Side-chain chemistry of a minibinder against a Kyrpidia serine protease

The target was a serine protease from Kyrpidia, or possibly one domain of it. Its site consisted of two helical stretches and neighbouring loops, with a largely nonpolar centre and polar edges.

Target sequence: MRCWADIRGDIVVFTLEETSSGQVQPRPPVSPEVSRAMPGRSGVLIHAVGGVGLNQIGGCIDVLNIHAYVKQIDVPRLAYVATDVRQLTAFMRVAKAWGLHGRASYFNHMADALEHLGGSSVRAVMTA

Starting minibinder, 82 residues long: MTFVEELRRYVDRGEYAEALRLLDRAASGFFAGDEAIIRDVFTDESMRKSIEILRRAASRAPPDYAWQFDIGIQFFEALLAQ

A model of the two together, with the target as the first chain:
Amino acid sequence: MRCWADIRGDIVVFTLEETSSGQVQPRPPVSPEVSRAMPGRSGVLIHAVGGVGLNQIGGCIDVLNIHAYVKQIDVPRLAYVATDVRQLTAFMRVAKAWGLHGRASYFNHMADALEHLGGSSVRAVMTA
Amino acid sequence: MTFVEELRRYVDRGEYAEALRLLDRAASGFFAGDEAIIRDVFTDESMRKSIEILRRAASRAPPDYAWQFDIGIQFFEALLAQ
């Protein structure tokens, strides 16, 4: 599995992608550069592309790292994006384990999640 | 051998890669609902002992390992806070 972070305006976007080799990323997804940029941001988006396994969503160190960081910086909104509802259900279990479910919303499409994080009333697939 | 005993052994020997693999298996087992892992690792007593061991590991280990031990600590702390 591969994980990385991008800054898109006021949103930090984490992407999880299954690789053909199944290799684990050697670096944490929250780099010092991203960490310095995240305070004051309005939200975090976590995007799992197709093929990311349910066990990887639950248990991999990259997912734990992302959620530990999100917990510490206390962002007001968290959104998950995945095309498979089972992936979104796995993310809900992770958010609950971290005590983040109260600020989490779940979407099938990136555009809906970004609109929600911008303050829109877009209907989520699942909410807290 | 319990998870705490095994974790302590790896950390005391400076076998940080092995300690991380043990943590990865524990996290995977937790989210999979593995009853044996949950009973061994995710009791309040075991989690508190594991945090103590991981704090020691994070203080001694190279940075590449230390950040991962810190993540493990934060995960156990989040579970204990519930």

From the binder's second helix, Phe31 rested against target Gly58, Val94 and Ala97. From its fifth helix, Trp67, Gln68, Ile71, Gln74, Phe75, Ala78 and Leu79 covered a strip running from target Ile61 and Asn65 to Ala97 and Trp98. The binder's last residue, Gln82, hydrogen-bonded to the target backbone.

Each mutant was made from the best design so far, called the parent, and compared with it. All structures and outcomes here came from computational prediction and assessment of the interface, and none was measured.

1. F30Y and F31E changed binder Phe30, which grazed target Ala97, and Phe31, which lay against target Gly58, Val94 and Ala97. It would seem that the pair left predicted affinity far lower. The mutant could not be placed reliably on the target. A carboxylate in a nonpolar patch was a plausible cause, although the tyrosine's effect could not be separated from it.

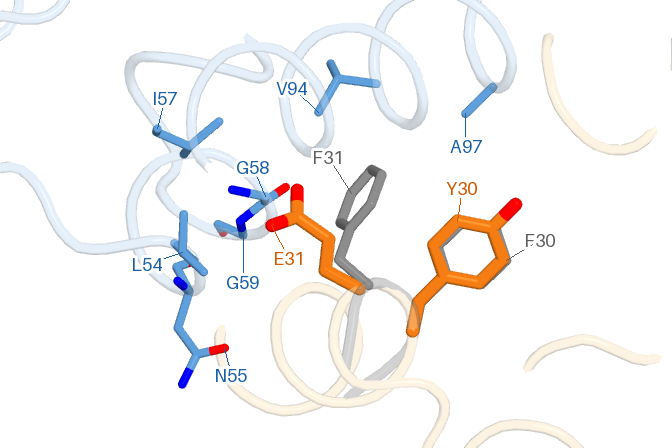
F31E and F30Y laid onto the parent's pose near target Gly58, Val94 and Ala97, with old side chains gray, new ones orange and target residues blue. Throughout, dashed lines are the polar contacts of just the one model drawn; the discussion ignores those that don't recur across predictions.

2. Consider S28R and Y65K. Binder Ser28 only brushed target Gly59, and binder Tyr65 had no lasting contact. Relative to the parent, predicted affinity was greatly raised, and this mutant became the parent. Arg28 hydrogen-bonded to the backbone of target Asn55 and leaned on Cys60, while binder Phe31 gained target Gly59 and binder Trp67 gained target Arg27. Lys65 made no stable contact, so the longer reach at position 28 was the likelier explanation.

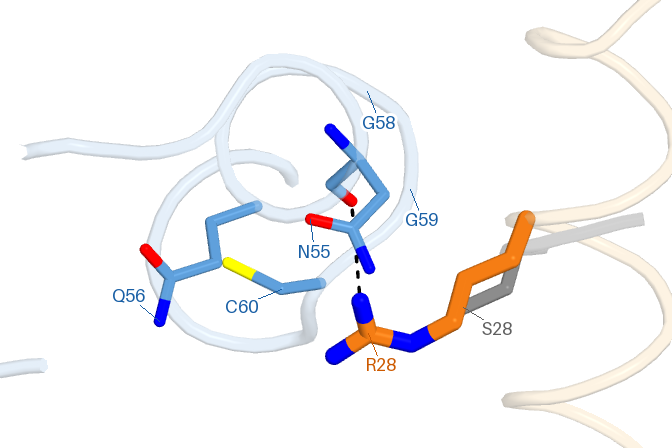
S28R beside target Asn55, Gly59 and Cys60.

3. F31Q and A78N replaced binder Phe31, now against target Gly58, Gly59, Arg93, Val94 and Ala97, and binder Ala78, against target Trp98. The mutations severely compromised predicted affinity, and no dependable pose emerged. Both put amides against nonpolar surfaces, where they would probably lose water without finding replacement hydrogen bonds.

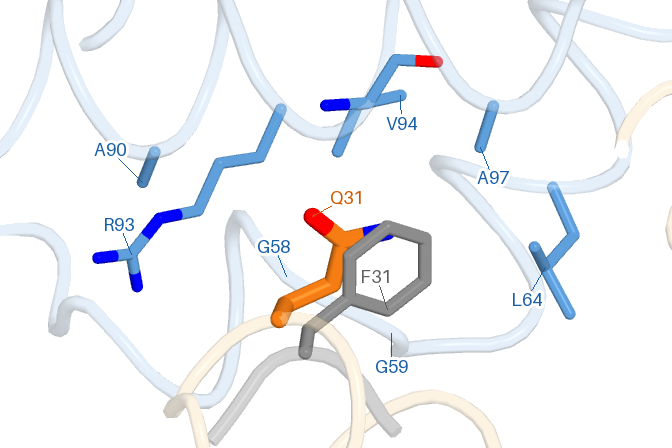
F31Q among target Gly58, Gly59, Arg93, Val94 and Ala97.

4. F31L and Q82M removed the same aromatic ring and changed binder Gln82, which hydrogen-bonded to the backbone of target Lys96 and Ala97. In the prediction, this mutant seemed to bind far less strongly than the parent. Its placement was uncertain, so either the smaller side chain at 31 or the missing amide at 82 could have been responsible.

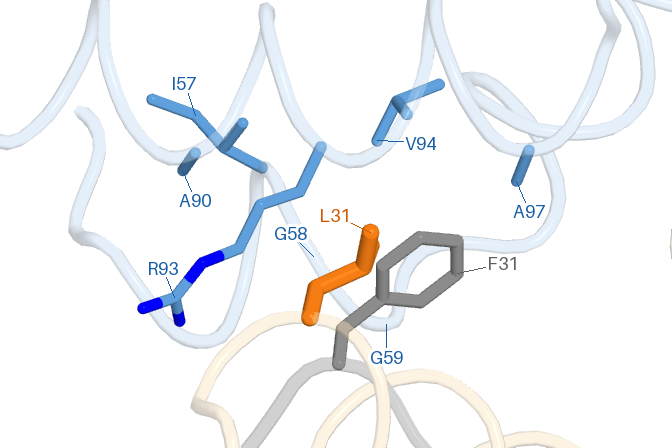
F31L near target Gly58, Arg93, Val94 and Ala97.

5. D24Q and F31L altered binder Asp24, in faint contact with target Gly59 and Cys60, and Phe31, between the target's glycine loop and Val94 helix. Modelled affinity was left far lower. Gln24 skimmed target Gly59 and Ile61. Leu31 kept target Gly58 and Val94 and made a backbone hydrogen bond to Arg93, but lost Gly59 and Ala97; binder Ala27 also lost target Gly59. Leucine apparently could not span the patch as a flat ring did.

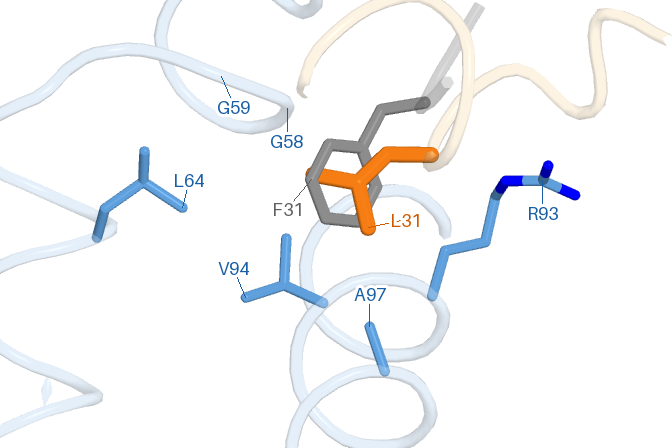
F31L with target Gly58, Gly59, Arg93, Val94 and Ala97.

6. Consider W67F and Q74F. Binder Trp67 lay against target Pro26, Arg27, Pro28, Ile61 and Asn65, and binder Gln74 against target Ala68 and Trp98. Computed affinity was sharply lowered, with no trustworthy pose. Phenylalanine may have been too small to bridge the target's proline-rich loop and helix, though the added bulk at 74 may also have mattered.

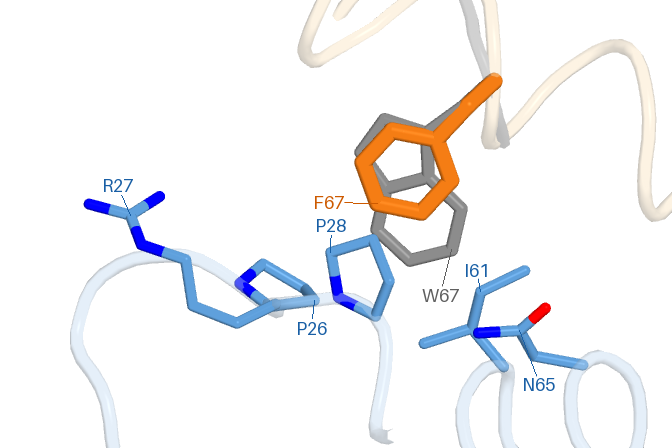
W67F laid onto the parent's pose beside target Pro26, Arg27, Pro28, Ile61 and Asn65.

7. F31L and Q82F changed binder Phe31, on the patch around target Val94, and Gln82, bonded to the backbone of target Lys96 and Ala97. The mutations greatly compromised expected affinity, and the binding arrangement was unresolved. Leucine at 31 had now fared badly with three different partners, suggesting that losing the ring was the shared problem.

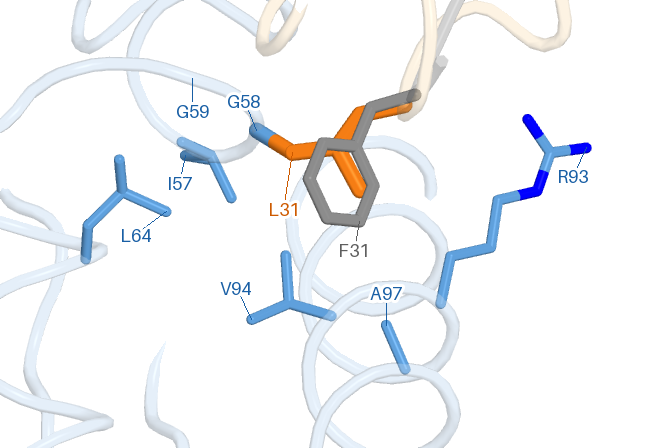
F31L facing target Gly58, Gly59, Leu64 and Val94.

8. R28K and Q82N were conservative exchanges. Binder Arg28 had engaged target Asn55 and Cys60, and Gln82 the backbone of target Lys96 and Ala97. This mutant was predicted to bind more strongly than the parent, and both mutations were carried forward. Lys28 lay along target Gly59 and Cys60 without the bond to Asn55, while Asn82 kept the backbone bonding. Arginine's hydrogen bond thus appeared dispensable, but the contacts did not reveal which mutation helped.

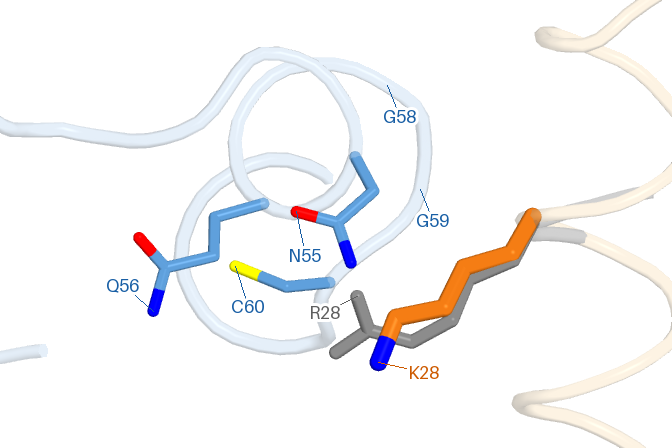
R28K next to target Asn55, Gly59 and Cys60.

9. F30Q and F31P replaced binder Phe30, at the fringe of target Ala97, and Phe31, spanning from the target's glycines to that alanine. It would seem that they left predicted affinity much lower. No convincing pose was found. Proline lacks both an aromatic face and a backbone NH, so it may have disturbed the helix as well as the packing.

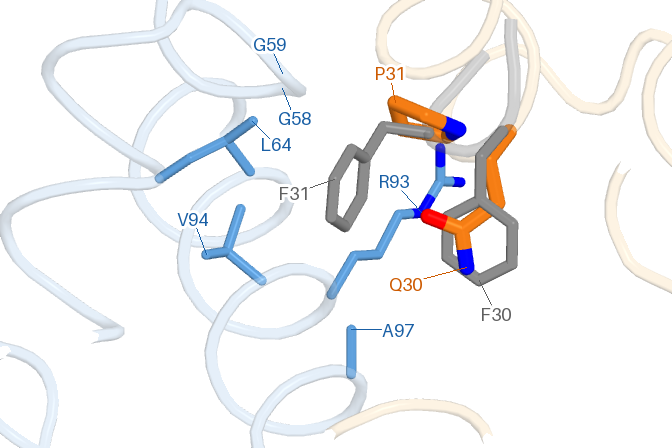
F31P and F30Q laid onto the parent's pose near target Gly58, Gly59, Val94 and Ala97.

10. Consider D24L and L79F. Binder Asp24 scarcely met target Gly59 and Cys60, and binder Leu79 rested on target Ala97. Relative to the parent, modelled affinity was greatly lowered. Leu24 reached target Ile57 and Ile61 and Phe79 kept target Ala97, but the binder shifted. Its Lys28 gained target Asn55 and its Phe31 gained target Leu54 and Cys60, while packing on the target's glycines was partly lost. Added hydrophobic bulk may have drawn the binder out of a better fit.

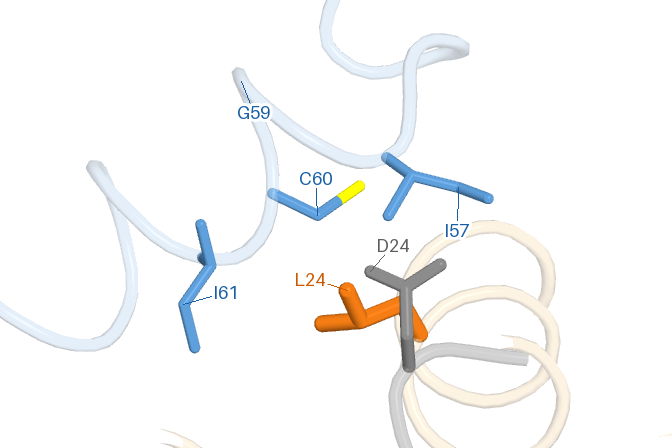
D24L beside target Ile57, Gly59, Cys60 and Ile61.

11. Q68S and Q74H changed binder Gln68, touching target Ile61, and Gln74, touching target Ala68 and Trp98. The mutations badly compromised computed affinity and left the pose in doubt. Serine may have been too short, or histidine too rigid, to reproduce glutamine's packing.

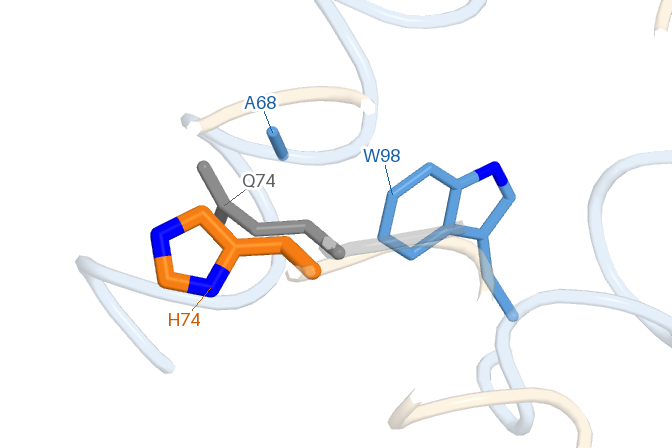
Q74H near target Ala68 and Trp98.

12. F75M and N82A altered binder Phe75, seated on target Leu64 and Trp98, and Asn82, bonded to the backbone of target Lys96 and Ala97. The mutant was expected to bind far less strongly than the parent. No reliable complex was obtained, but losing either an aromatic face beside target Trp98 or a hydrogen-bonding amide could have accounted for the drop.

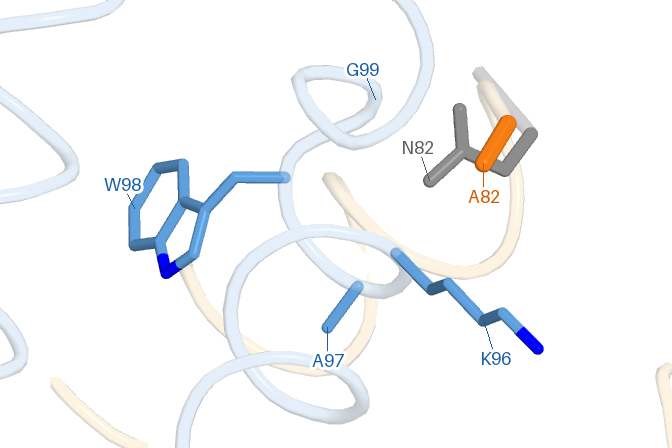
N82A beside target Lys96, Ala97, Trp98 and Gly99.

13. Q68M and Q74D replaced binder Gln68, on target Ile61, and Gln74, on target Ala68 and Trp98. It would seem that they left predicted affinity far lower. Both new residues kept the same partners, so the contacts did not explain the result. One possibility was the cost of holding aspartate's charge close to a nonpolar surface.

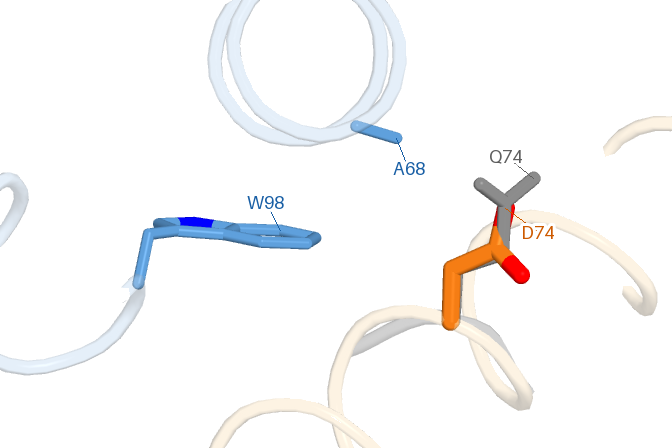
Q74D with target Ala68 and Trp98.

14. Consider I71T and Q74K. Binder Ile71 touched target Ile61, Leu64 and Asn65, and Gln74 touched target Ala68 and Trp98. Predicted affinity was raised, and this mutant became the parent. Thr71 preserved the packing and added a hydrogen bond to target Asn65, whereas Lys74 kept only target Ala68. Binder Trp67 gained target Pro29 and a bond to the Pro26 backbone, while binder Asn82 lost its bond to target Lys96. Threonine's methyl and hydroxyl plausibly suited this mixed surface, although neither mutation was tested alone.

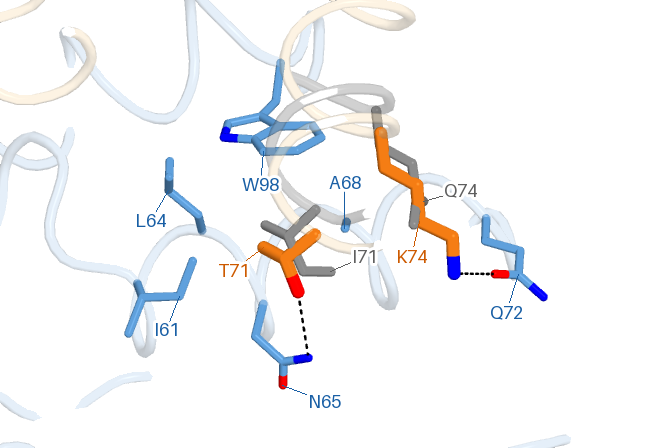
I71T and Q74K along target Ile61, Leu64, Asn65, Ala68 and Trp98.

15. K74R and N82S changed binder Lys74, on target Ala68, and Asn82, bonded to the backbone of target Ala97. The mutations severely compromised modelled affinity. Arg74 moved to target Tyr69 and hydrogen-bonded to Gln72, while Ser82 merely brushed target Lys71. Binder Phe31 traded target Arg93 for Leu64 and Trp98, and binder Ala27 and Lys28 left target Gly59. Such distant changes suggested that the whole interface had settled less favorably.

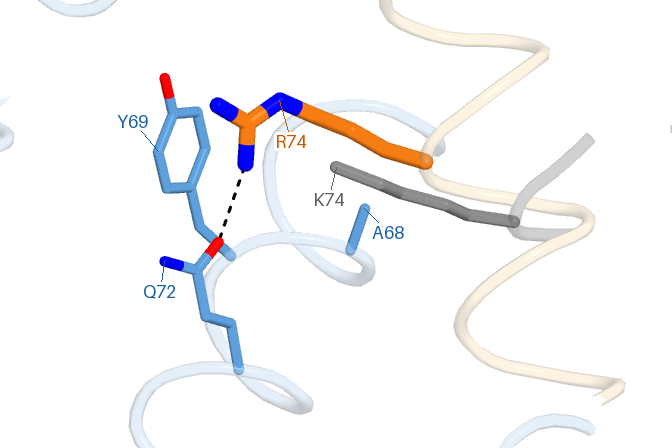
K74R near target Ala68, Tyr69 and Gln72.

16. K28F and A78S replaced binder Lys28, against target Gly59, and Ala78, against target Trp98. In the prediction, this mutant seemed to bind less strongly than the parent. Phe28 covered target Asn55, Gly59 and Cys60, and Ser78 stayed on target Trp98. However, binder Phe31 exchanged target Arg93 for Leu64, and binder Leu79 and Asn82 both lost target Ala97. Loosening at the binder's end may have outweighed the added packing.

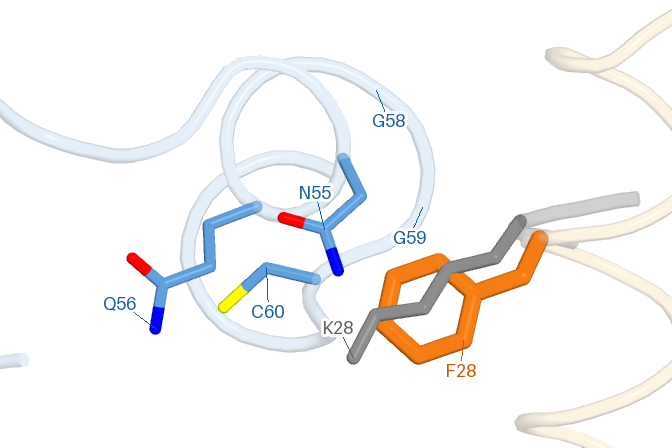
K28F beside target Asn55, Gly59 and Cys60.

17. W67Y and F75M changed binder Trp67, which bonded to the backbone of target Pro26 and bridged that loop to Ile61 and Asn65, and binder Phe75, on target Leu64 and Trp98. Computed affinity was left far lower, without a credible pose. Tyrosine, like phenylalanine, may not have matched the indole's breadth, but F75M had also appeared in an earlier unfavorable mutant, so the cause remained ambiguous.

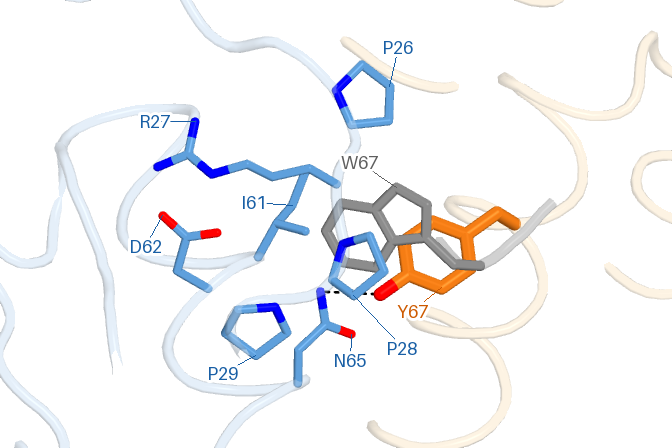
W67Y beside target Pro26, Arg27, Pro28, Pro29, Ile61 and Asn65.

The best design overall was mutant 14, which differed from the start by S28K, Y65K, I71T, Q74K and Q82N. It was predicted to bind far more strongly than the starting design, and its interface was modelled with confidence.

Final sequence: MTFVEELRRYVDRGEYAEALRLLDRAAKGFFAGDEAIIRDVFTDESMRKSIEILRRAASRAPPDKAWQFDTGIKFFEALLAN

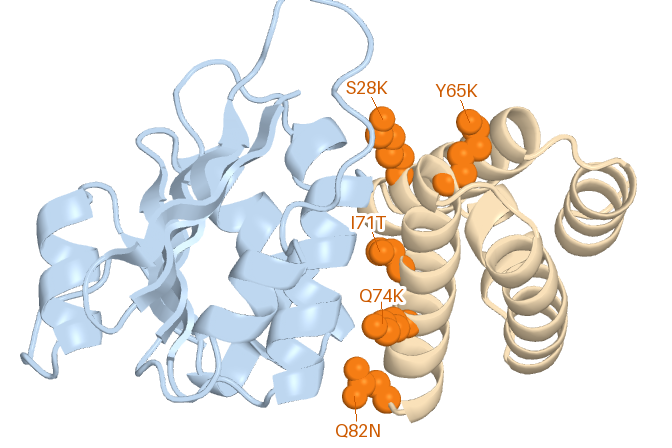
The whole final complex, with the target pale blue, the binder pale orange and side chains that differ from the start as orange spheres.

Against this target, the predictions favored aromatic anchors on the binder: Phe31 across target Gly58, Gly59, Arg93, Val94 and Ala97; Trp67 between the target's proline-rich loop and Ile61; and Phe75 on target Leu64 and Trp98. Because mutations always came in pairs, these preferences were inferences, best supported at position 31.

Around the anchors, the favored binder had a long, flexible, positive side chain at 28, with lysine in the best design, and small alanines at 27 and 78 against target Gly59 and Trp98. It kept Gln68 on target Ile61 and Leu79 on target Ala97, combined Thr71 at target Asn65 with Lys74 at target Ala68, and ended in an amide at 82 that could reach the target backbone.

The predictions disfavored mutants that replaced an aromatic anchor, even with another hydrophobic residue, removed the amide at 82, made position 78 polar, or added hydrophobic bulk at 24 and 79 together. Those with phenylalanine, histidine, aspartate or arginine at 74 also fared poorly. New contacts did not pay when they came at the expense of the binder's fit on the target's glycine loop or Ala97.